# Nanobody mutants against Excinuclease ABC, C subunit-like

Target, the bacterial protein Excinuclease ABC, C subunit-like: MSRSYDVYILASRYRGTLYVGVTNDLPRRIAEHKAGAADGFTKKYNIKILVHVEEYSSILEARTREHVLKRWRRDWKIALIEKLNPDWRDLSNDL

Starting nanobody (each chain is numbered sequentially): EVQLVESGGGVVQPGGSLRLSCAASGFTISGLGNYWYRQAAGIERELIASIRSVGFTYYVDSVKGRFTISRDNSENTMYLQMNSLRAEDTGLYYCATLLASAESADAVWGQGTLVTVSS

A model of the two together, with the target as the first chain:
């Protein structure tokens, strides 16, 4: 089984507050966010909808991408999300 | 040039089956998430199935149990097996993938293949 690393974006709602993360166990990490057990910021602002996922085989690439996305303007992140998920559907069912 | 090309659409009676293919060129689909969308007339394109690089699959409830997404990495091709087709499955079916690197992530879309389920 090859290793997989995910860079992901959570949202509080359609075009809401955004959070960028990276993980090697996306199903578990998303469950932690939904339970309010993963991050104080996402708990405080109710940021729980998985709206974007990018898969990487290299932790270096994934961490680099996470850092890039965290510095992006909000409207660039929105455009990225909407390339494949224009309705901001909760992708956690894809896990 | 990077491309996805769908094939296998057609006209089928309710209860029938079709197998859609999505051939990739200019890049390799192994290690990528792969997706099927459909668009009915007057409706926005909707995600109906996906497969992650590690093999986990997703299906929207309306197709779950009837459709199966798969891929053959050696043929660089993704498939959607559609069984027990219904009139509501009529639409244009697109495959897509997200081509990601440290600096960018770009969606690659096919042109679509039409599925018509006549009642």
């Amino acid at each position: 089984m090859s290793r997989s690393y995910d860079v992901y974006i959570l949202a509080s709602r359609y075009r809401g507050t955004l959070y960028v993360g990276v993980t090697n166990d996306l199903p578990r990490r998303i469950a932690e966010h939904k339970a309010g057990a993963a991050d104080g910021f996402t708990k405080k602002y109710n940021i729980k909808i998985l709206v974007h996922v990018e898969e990487y085989s290299s932790i270096l690439e994934a961490r680099t991408r996470e850092h890039v996305l965290k510095r992006w303007r909000r409207d660039w992140k929105i455009a990225l999300i909407e390339k494949l998920n224009p309705d901001w559907r909760d992708l956690s069912n894809d896990l | 040039e990077v491309q996805l090309v769908e094939s296998g659409g057609g006209v089928v009676q309710p209860g029938g089956s079709l197998r859609l293919s999505c051939a990739a060129s200019g890049f390799t689909i192994s290690g990528l998430g792969n997706y099927w969308y459909r668009q009915a007339a007057g409706i926005e394109r909707e995600l109906i199935a996906s497969i992650r690089s590690v093999g986990f699959t997703y299906y929207v409830d309306s197709v779950k149990g009837r459709f199966t997404i798969s891929r053959d990495n050696s043929e660089n091709t993704m498939y959607l097996q559609m069984n027990s087709l219904r009139a509501e499955d009529t639409g244009l079916y697109y495959c897509a993938t997200l081509l990601a690197s440290a600096e960018s992530a770009d969606a690659v879309w096919g042109q679509g293949t039409l599925v018509t389920v006549s009642s």

All structures and outcomes here come from computed predictions of the interface, not from binding measurements.

## CDR3

The A107I mutant scores below the starting design, which remains the parent sequence. Binder Ala107 rests against target Leu84, whereas the mutant cannot be placed reliably on the target. Isoleucine is also hydrophobic, so its branched bulk is the likely difficulty.

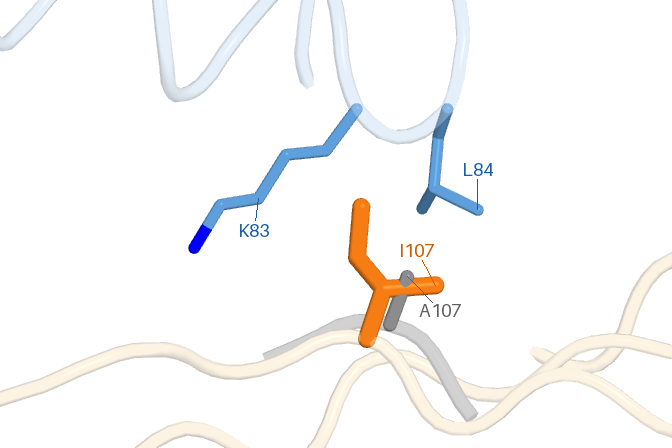
A107I beside target Lys83 and Leu84, with the old side chain in gray, the new one in orange and target residues in blue. Only one of the repeated predictions is pictured each time, with dashes for its possible hydrogen bonds; the discussion ignores those that don't recur across predictions.

S101H scores about level with the parent sequence and is not kept. The residue's backbone hydrogen bond moves from target Tyr56 to Arg65. Binder Phe56 gains contact with target Pro27 and binder Lys64 forms a salt bridge with target Asp94, while binder Asp106 loses its bridge to target Lys83. These changes may offset one another.

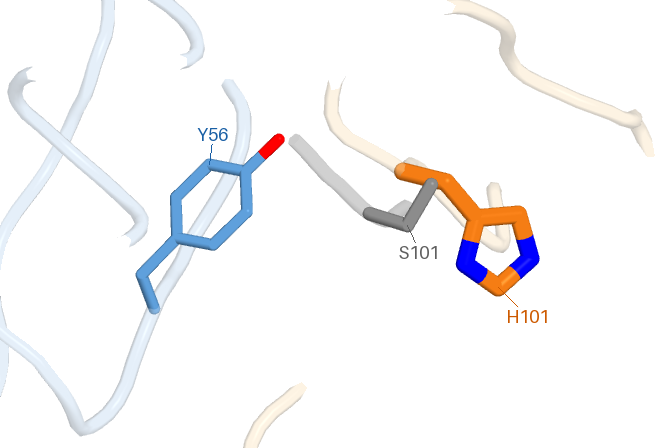
S101H with target Tyr56.

With D106E the modelled interface improves, and this mutant becomes the parent sequence. The longer glutamate only grazes target Lys83, giving up the aspartate's salt bridge, and binder Tyr58 shifts its packing from target Asp94 to Leu91. The contacts do not readily explain the gain.

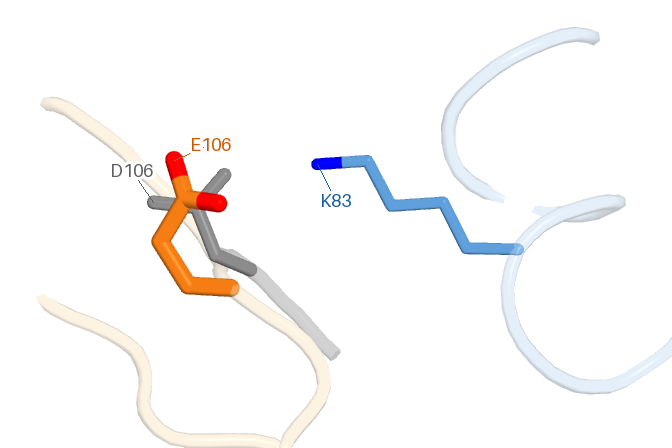
D106E with target Lys83.

## CDR2

F56T leaves the score essentially unchanged and is not retained. Binder Phe56 lies against target Leu26, Leu50 and Ser92, while the smaller threonine meets Leu95 instead. Binder Tyr58 returns from target Leu91 to Asp94, and binder Ala105 loses its backbone hydrogen bond to target Lys83.

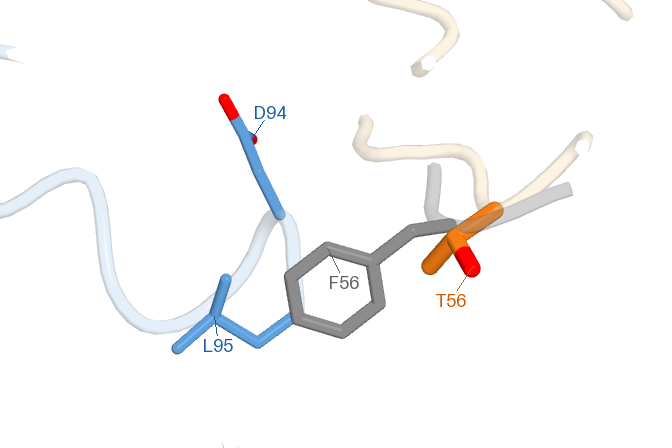
F56T with target Asp94 and Leu95, the old binder overlaid on the new pose.

F56S is likewise computed to be neutral, so Phe56 stays. Serine gives up the ring's packing without finding a stable partner, and binder Tyr58 and Ala105 change as in F56T. The aromatic ring appears dispensable in this background.

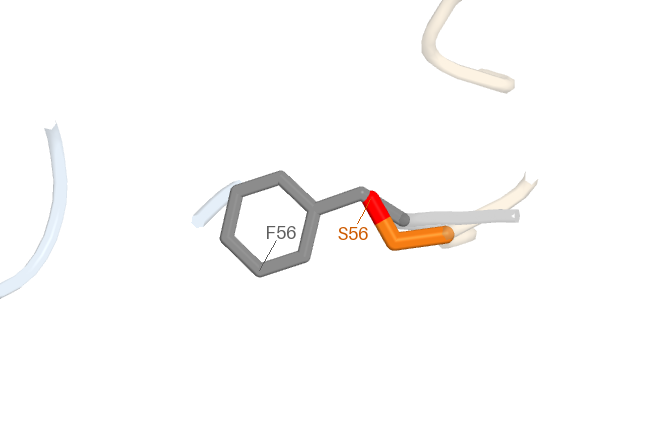
F56S, the old binder overlaid on the new pose, with no target residue near enough to draw.

The modelled interface deteriorates with S53Y. Binder Ser53 hydrogen-bonds to target Glu55 through both backbone and side chain, and the mutant has no dependable docking position. A small hydroxyl side chain probably reaches this carboxylate in a way that bulky tyrosine cannot.

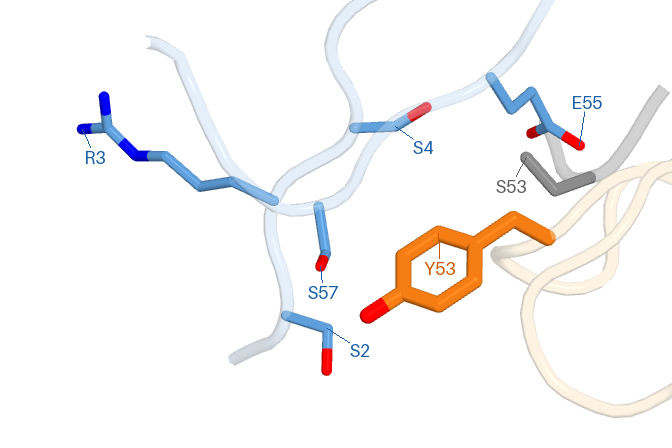
S53Y among target Ser2, Arg3, Ser4, Glu55 and Ser57.

T57F also scores below the parent sequence. Binder Thr57 has only marginal contact with target Leu91, and phenylalanine has equally little with target Asp94, so the contacts leave the loss unexplained.

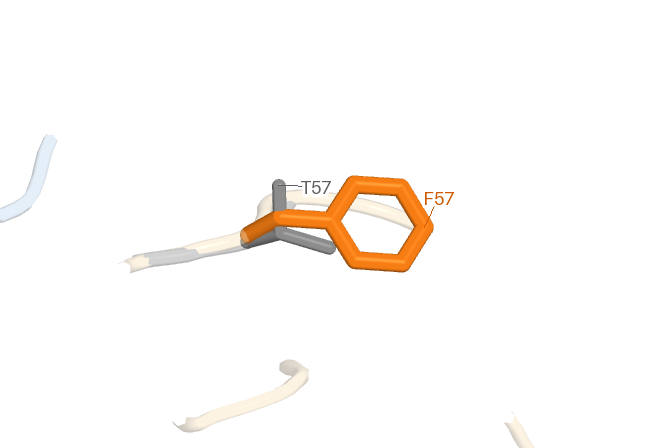
T57F, the old binder overlaid on the new pose, with no target residue within drawing range.

R52H is computed to be favorable and joins D106E in the parent sequence. Binder Arg52 forms salt bridges with target Asp6 and Glu55 and lies against Leu26, Val53 and Glu55. Histidine hydrogen-bonds to the same acids and keeps the Val53 and Glu55 packing. A compact polar ring may fit this acidic patch better than a long charged chain.

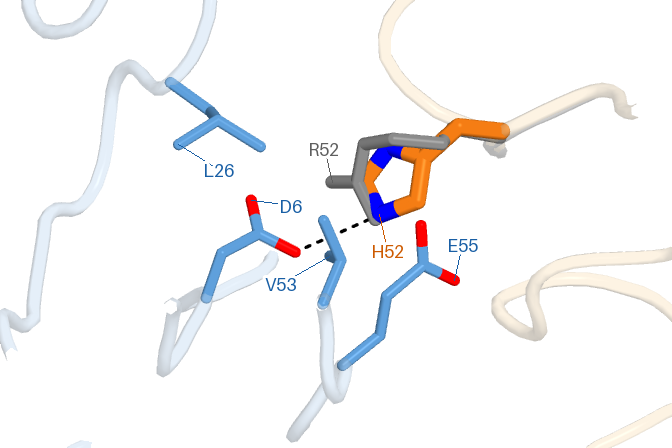
R52H with target Asp6, Leu26, Val53 and Glu55.

## CDR3 near target Arg65 and CDR2 near target Arg89

A105L scores far below the new parent sequence. Binder Ala105 sits just within reach of target Glu54, Arg65, Leu80 and Lys83, and with leucine the complex is no longer predicted with confidence. A larger nonpolar group may be poorly suited to these mostly charged neighbors.

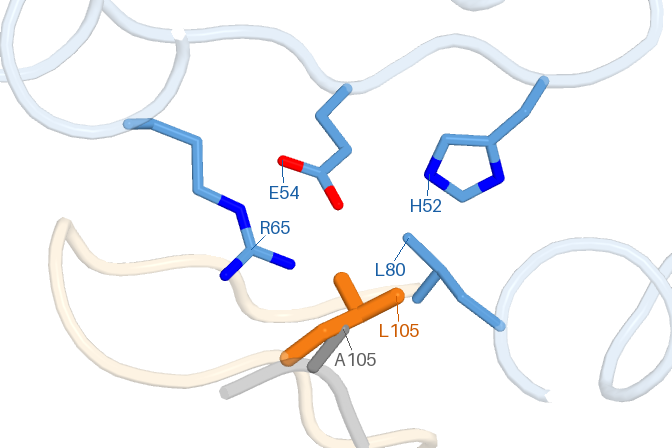
A105L with target His52, Glu54, Arg65 and Leu80.

Y58W makes no appreciable difference to the score and is not adopted. Tryptophan preserves the tyrosine's packing against target Arg89, Leu91 and Asn93, but hydrogen-bonds to the Asp90 backbone instead of Arg89. Elsewhere, binder His52, Ala100 and Glu103 gain interactions with target Asp6, Tyr56 and Arg65, respectively. Possibly balancing this, binder His52 loses its hydrogen bond to target Glu55, and binder Phe56 leaves target Leu50 and Ser92.

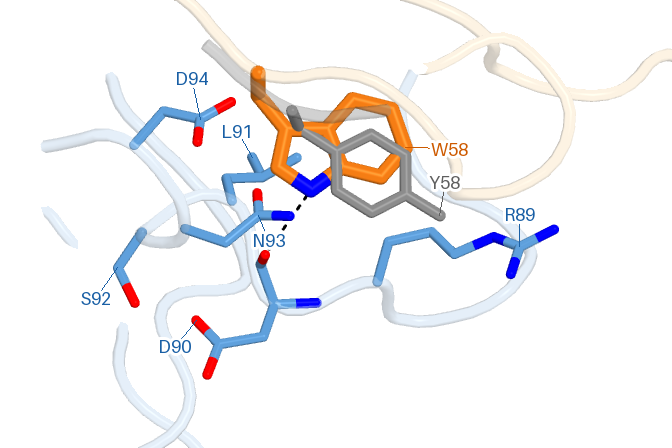
Y58W along target residues Arg89 to Asp94.

S104G causes the modelled interface to deteriorate sharply. Binder Ser104 only brushes target Arg65, yet the mutant cannot be docked with confidence. So slight a contact hardly explains the loss, and glycine may instead make CDR3 too flexible.

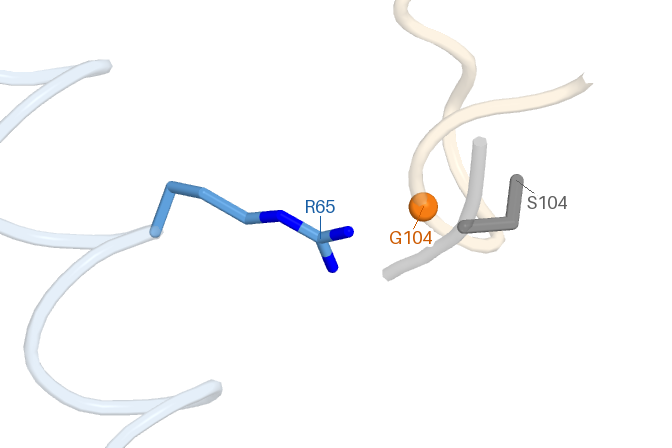
S104G with target Arg65.

A105Q scores above the parent sequence and is carried forward. Where alanine makes only glancing contact, glutamine lies against target Glu54 and Arg65, hydrogen-bonds to Arg65 and makes a backbone hydrogen bond to Lys83. Binder Ala100 also gains contact with target Tyr56. The contrast with leucine suggests that added size helps here when it brings a polar group.

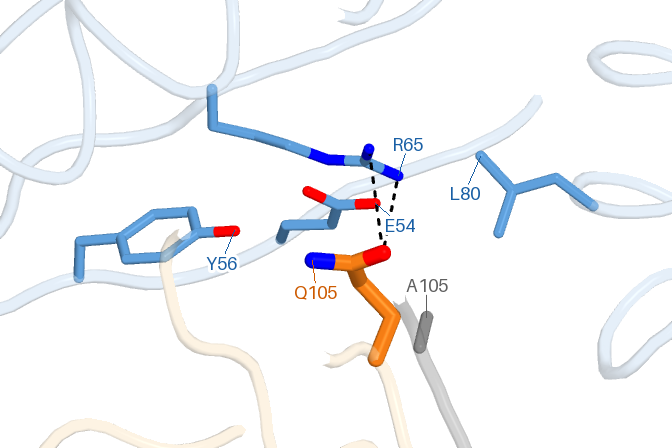
A105Q with target Glu54, Tyr56, Arg65 and Leu80.

## CDR2 and CDR1 near target Leu91 and Leu84

Y58R is computed to be strongly unfavorable. In the parent sequence, binder Tyr58 hydrogen-bonds to target Arg89 and lies across Arg89, Asp90, Leu91 and Asn93. The mutant's placement is uncertain, plausibly because it loses the ring and brings a positive charge close to Arg89.

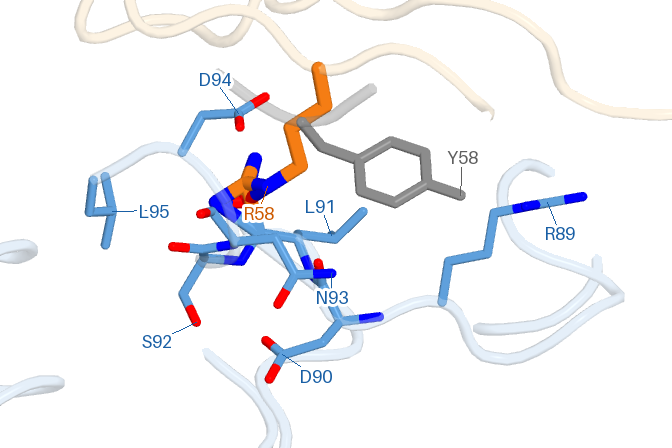
Y58R along target residues Arg89 to Leu95.

Y58D also scores far below the parent sequence. No reliable arrangement replaces the tyrosine's contacts. Aspartate is short and could be repelled by target Asp90 and Asp94, but since both charges fare badly, lost aromatic packing is the simpler inference.

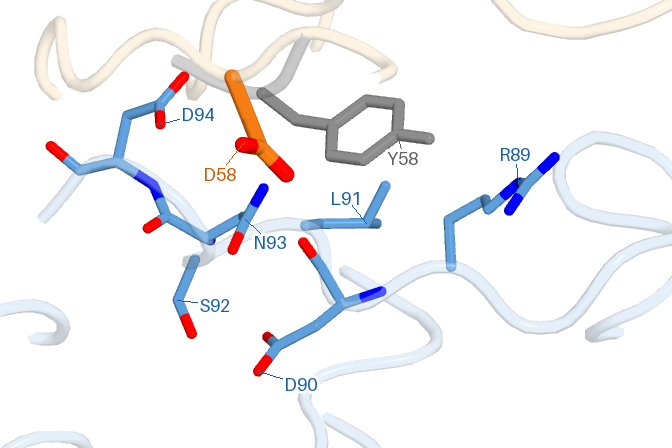
Y58D overlaid on the earlier design's pose, with target residues Arg89 to Asp94.

With S50I the modelled interface deteriorates markedly. Binder Ser50 in CDR2 makes minimal contact with target Leu91, and the mutant yields no trustworthy complex. There may be too little room for isoleucine despite the hydrophobic neighbor.

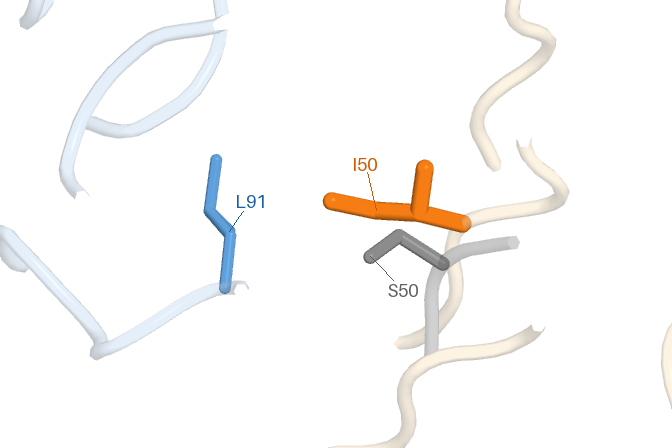
S50I with target Leu91.

Y58H is computed to be unfavorable. Histidine still lies against target Arg89, Asp90 and Leu91, and binder Val60 gains contact with Arg89. However, the packing with target Asn93 disappears and the hydrogen bond moves from Arg89 to the Asp90 backbone. The smaller ring seems to replace tyrosine only in part.

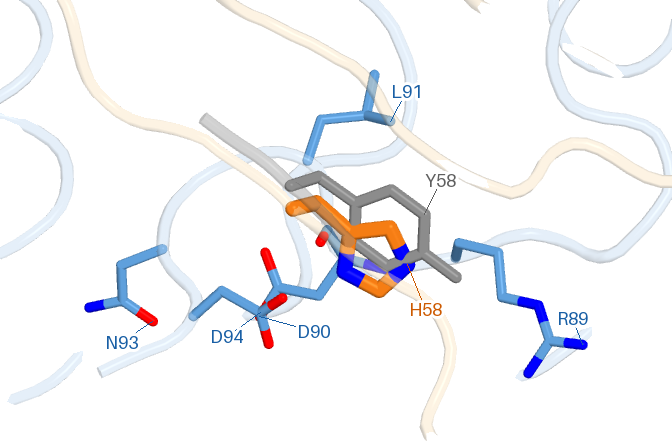
Y58H with target Arg89, Asp90, Leu91, Asn93 and Asp94.

Y58W, now made in the presence of A105Q, scores below the parent sequence. Tryptophan again trades the hydrogen bond with target Arg89 for one to the Asp90 backbone, and it lacks the tyrosine's packing against Asp90. Binder His52 gains packing with target Asp6, but binder Val54 leaves target Pro27 and binder Phe56 leaves target Leu50 and Ser92. A mutation that is neutral in one background can thus be costly in another.

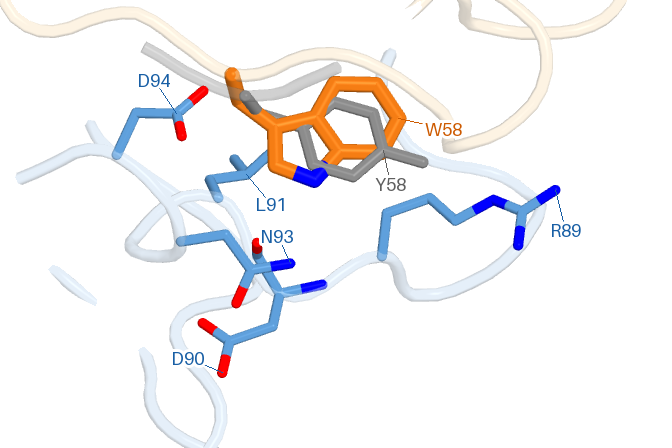
Y58W with target Arg89, Asp90, Leu91, Asn93 and Asp94.

Y35K scores far below the parent sequence. Binder Tyr35 in CDR1 rests against target Leu84, and the mutant has no well-defined position on the target. The likely cause is the exchange of an aromatic surface for a charge at a hydrophobic contact.

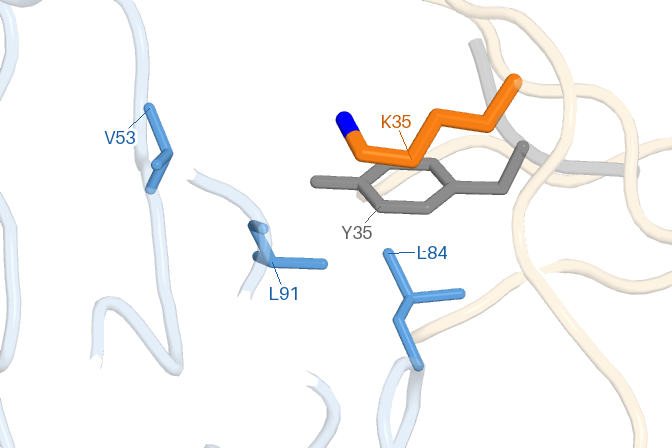
Y35K with target Val53, Leu84 and Leu91.

## The whole interface

The best design, D106E/R52H/A105Q, scores far above the start and has a confidently predicted interface.

Its sequence is: EVQLVESGGGVVQPGGSLRLSCAASGFTISGLGNYWYRQAAGIERELIASIHSVGFTYYVDSVKGRFTISRDNSENTMYLQMNSLRAEDTGLYYCATLLASAESQEAVWGQGTLVTVSS

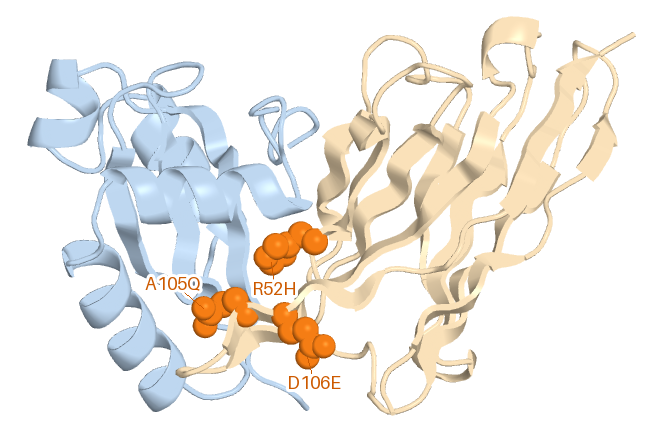
The final complex, with the target in pale blue, the binder in pale orange and the side chains changed by D106E/R52H/A105Q as orange spheres.

The predictions favor a binder that surrounds target Leu84 with aromatic and nonpolar side chains, here Tyr35, Tyr37, Leu98, Ala107 and Trp109. At target Asp6 and Glu55 they favor compact hydrogen-bonding residues, binder His52 and Ser53. Target Glu54 and Arg65 are best met by glutamine at binder position 105, and the target stretch from Arg89 to Asn93 by tyrosine at position 58. Glutamate is preferred to aspartate at binder position 106 for unclear reasons, while positions 56 and 101 tolerate the mutations tried.

The predictions disfavor lysine at binder position 35, either charge at 58, leucine at 105 and glycine at 104. They also favor keeping binder positions 50, 53, 57 and 107 small, since a bulkier hydrophobic or aromatic side chain scores lower at each.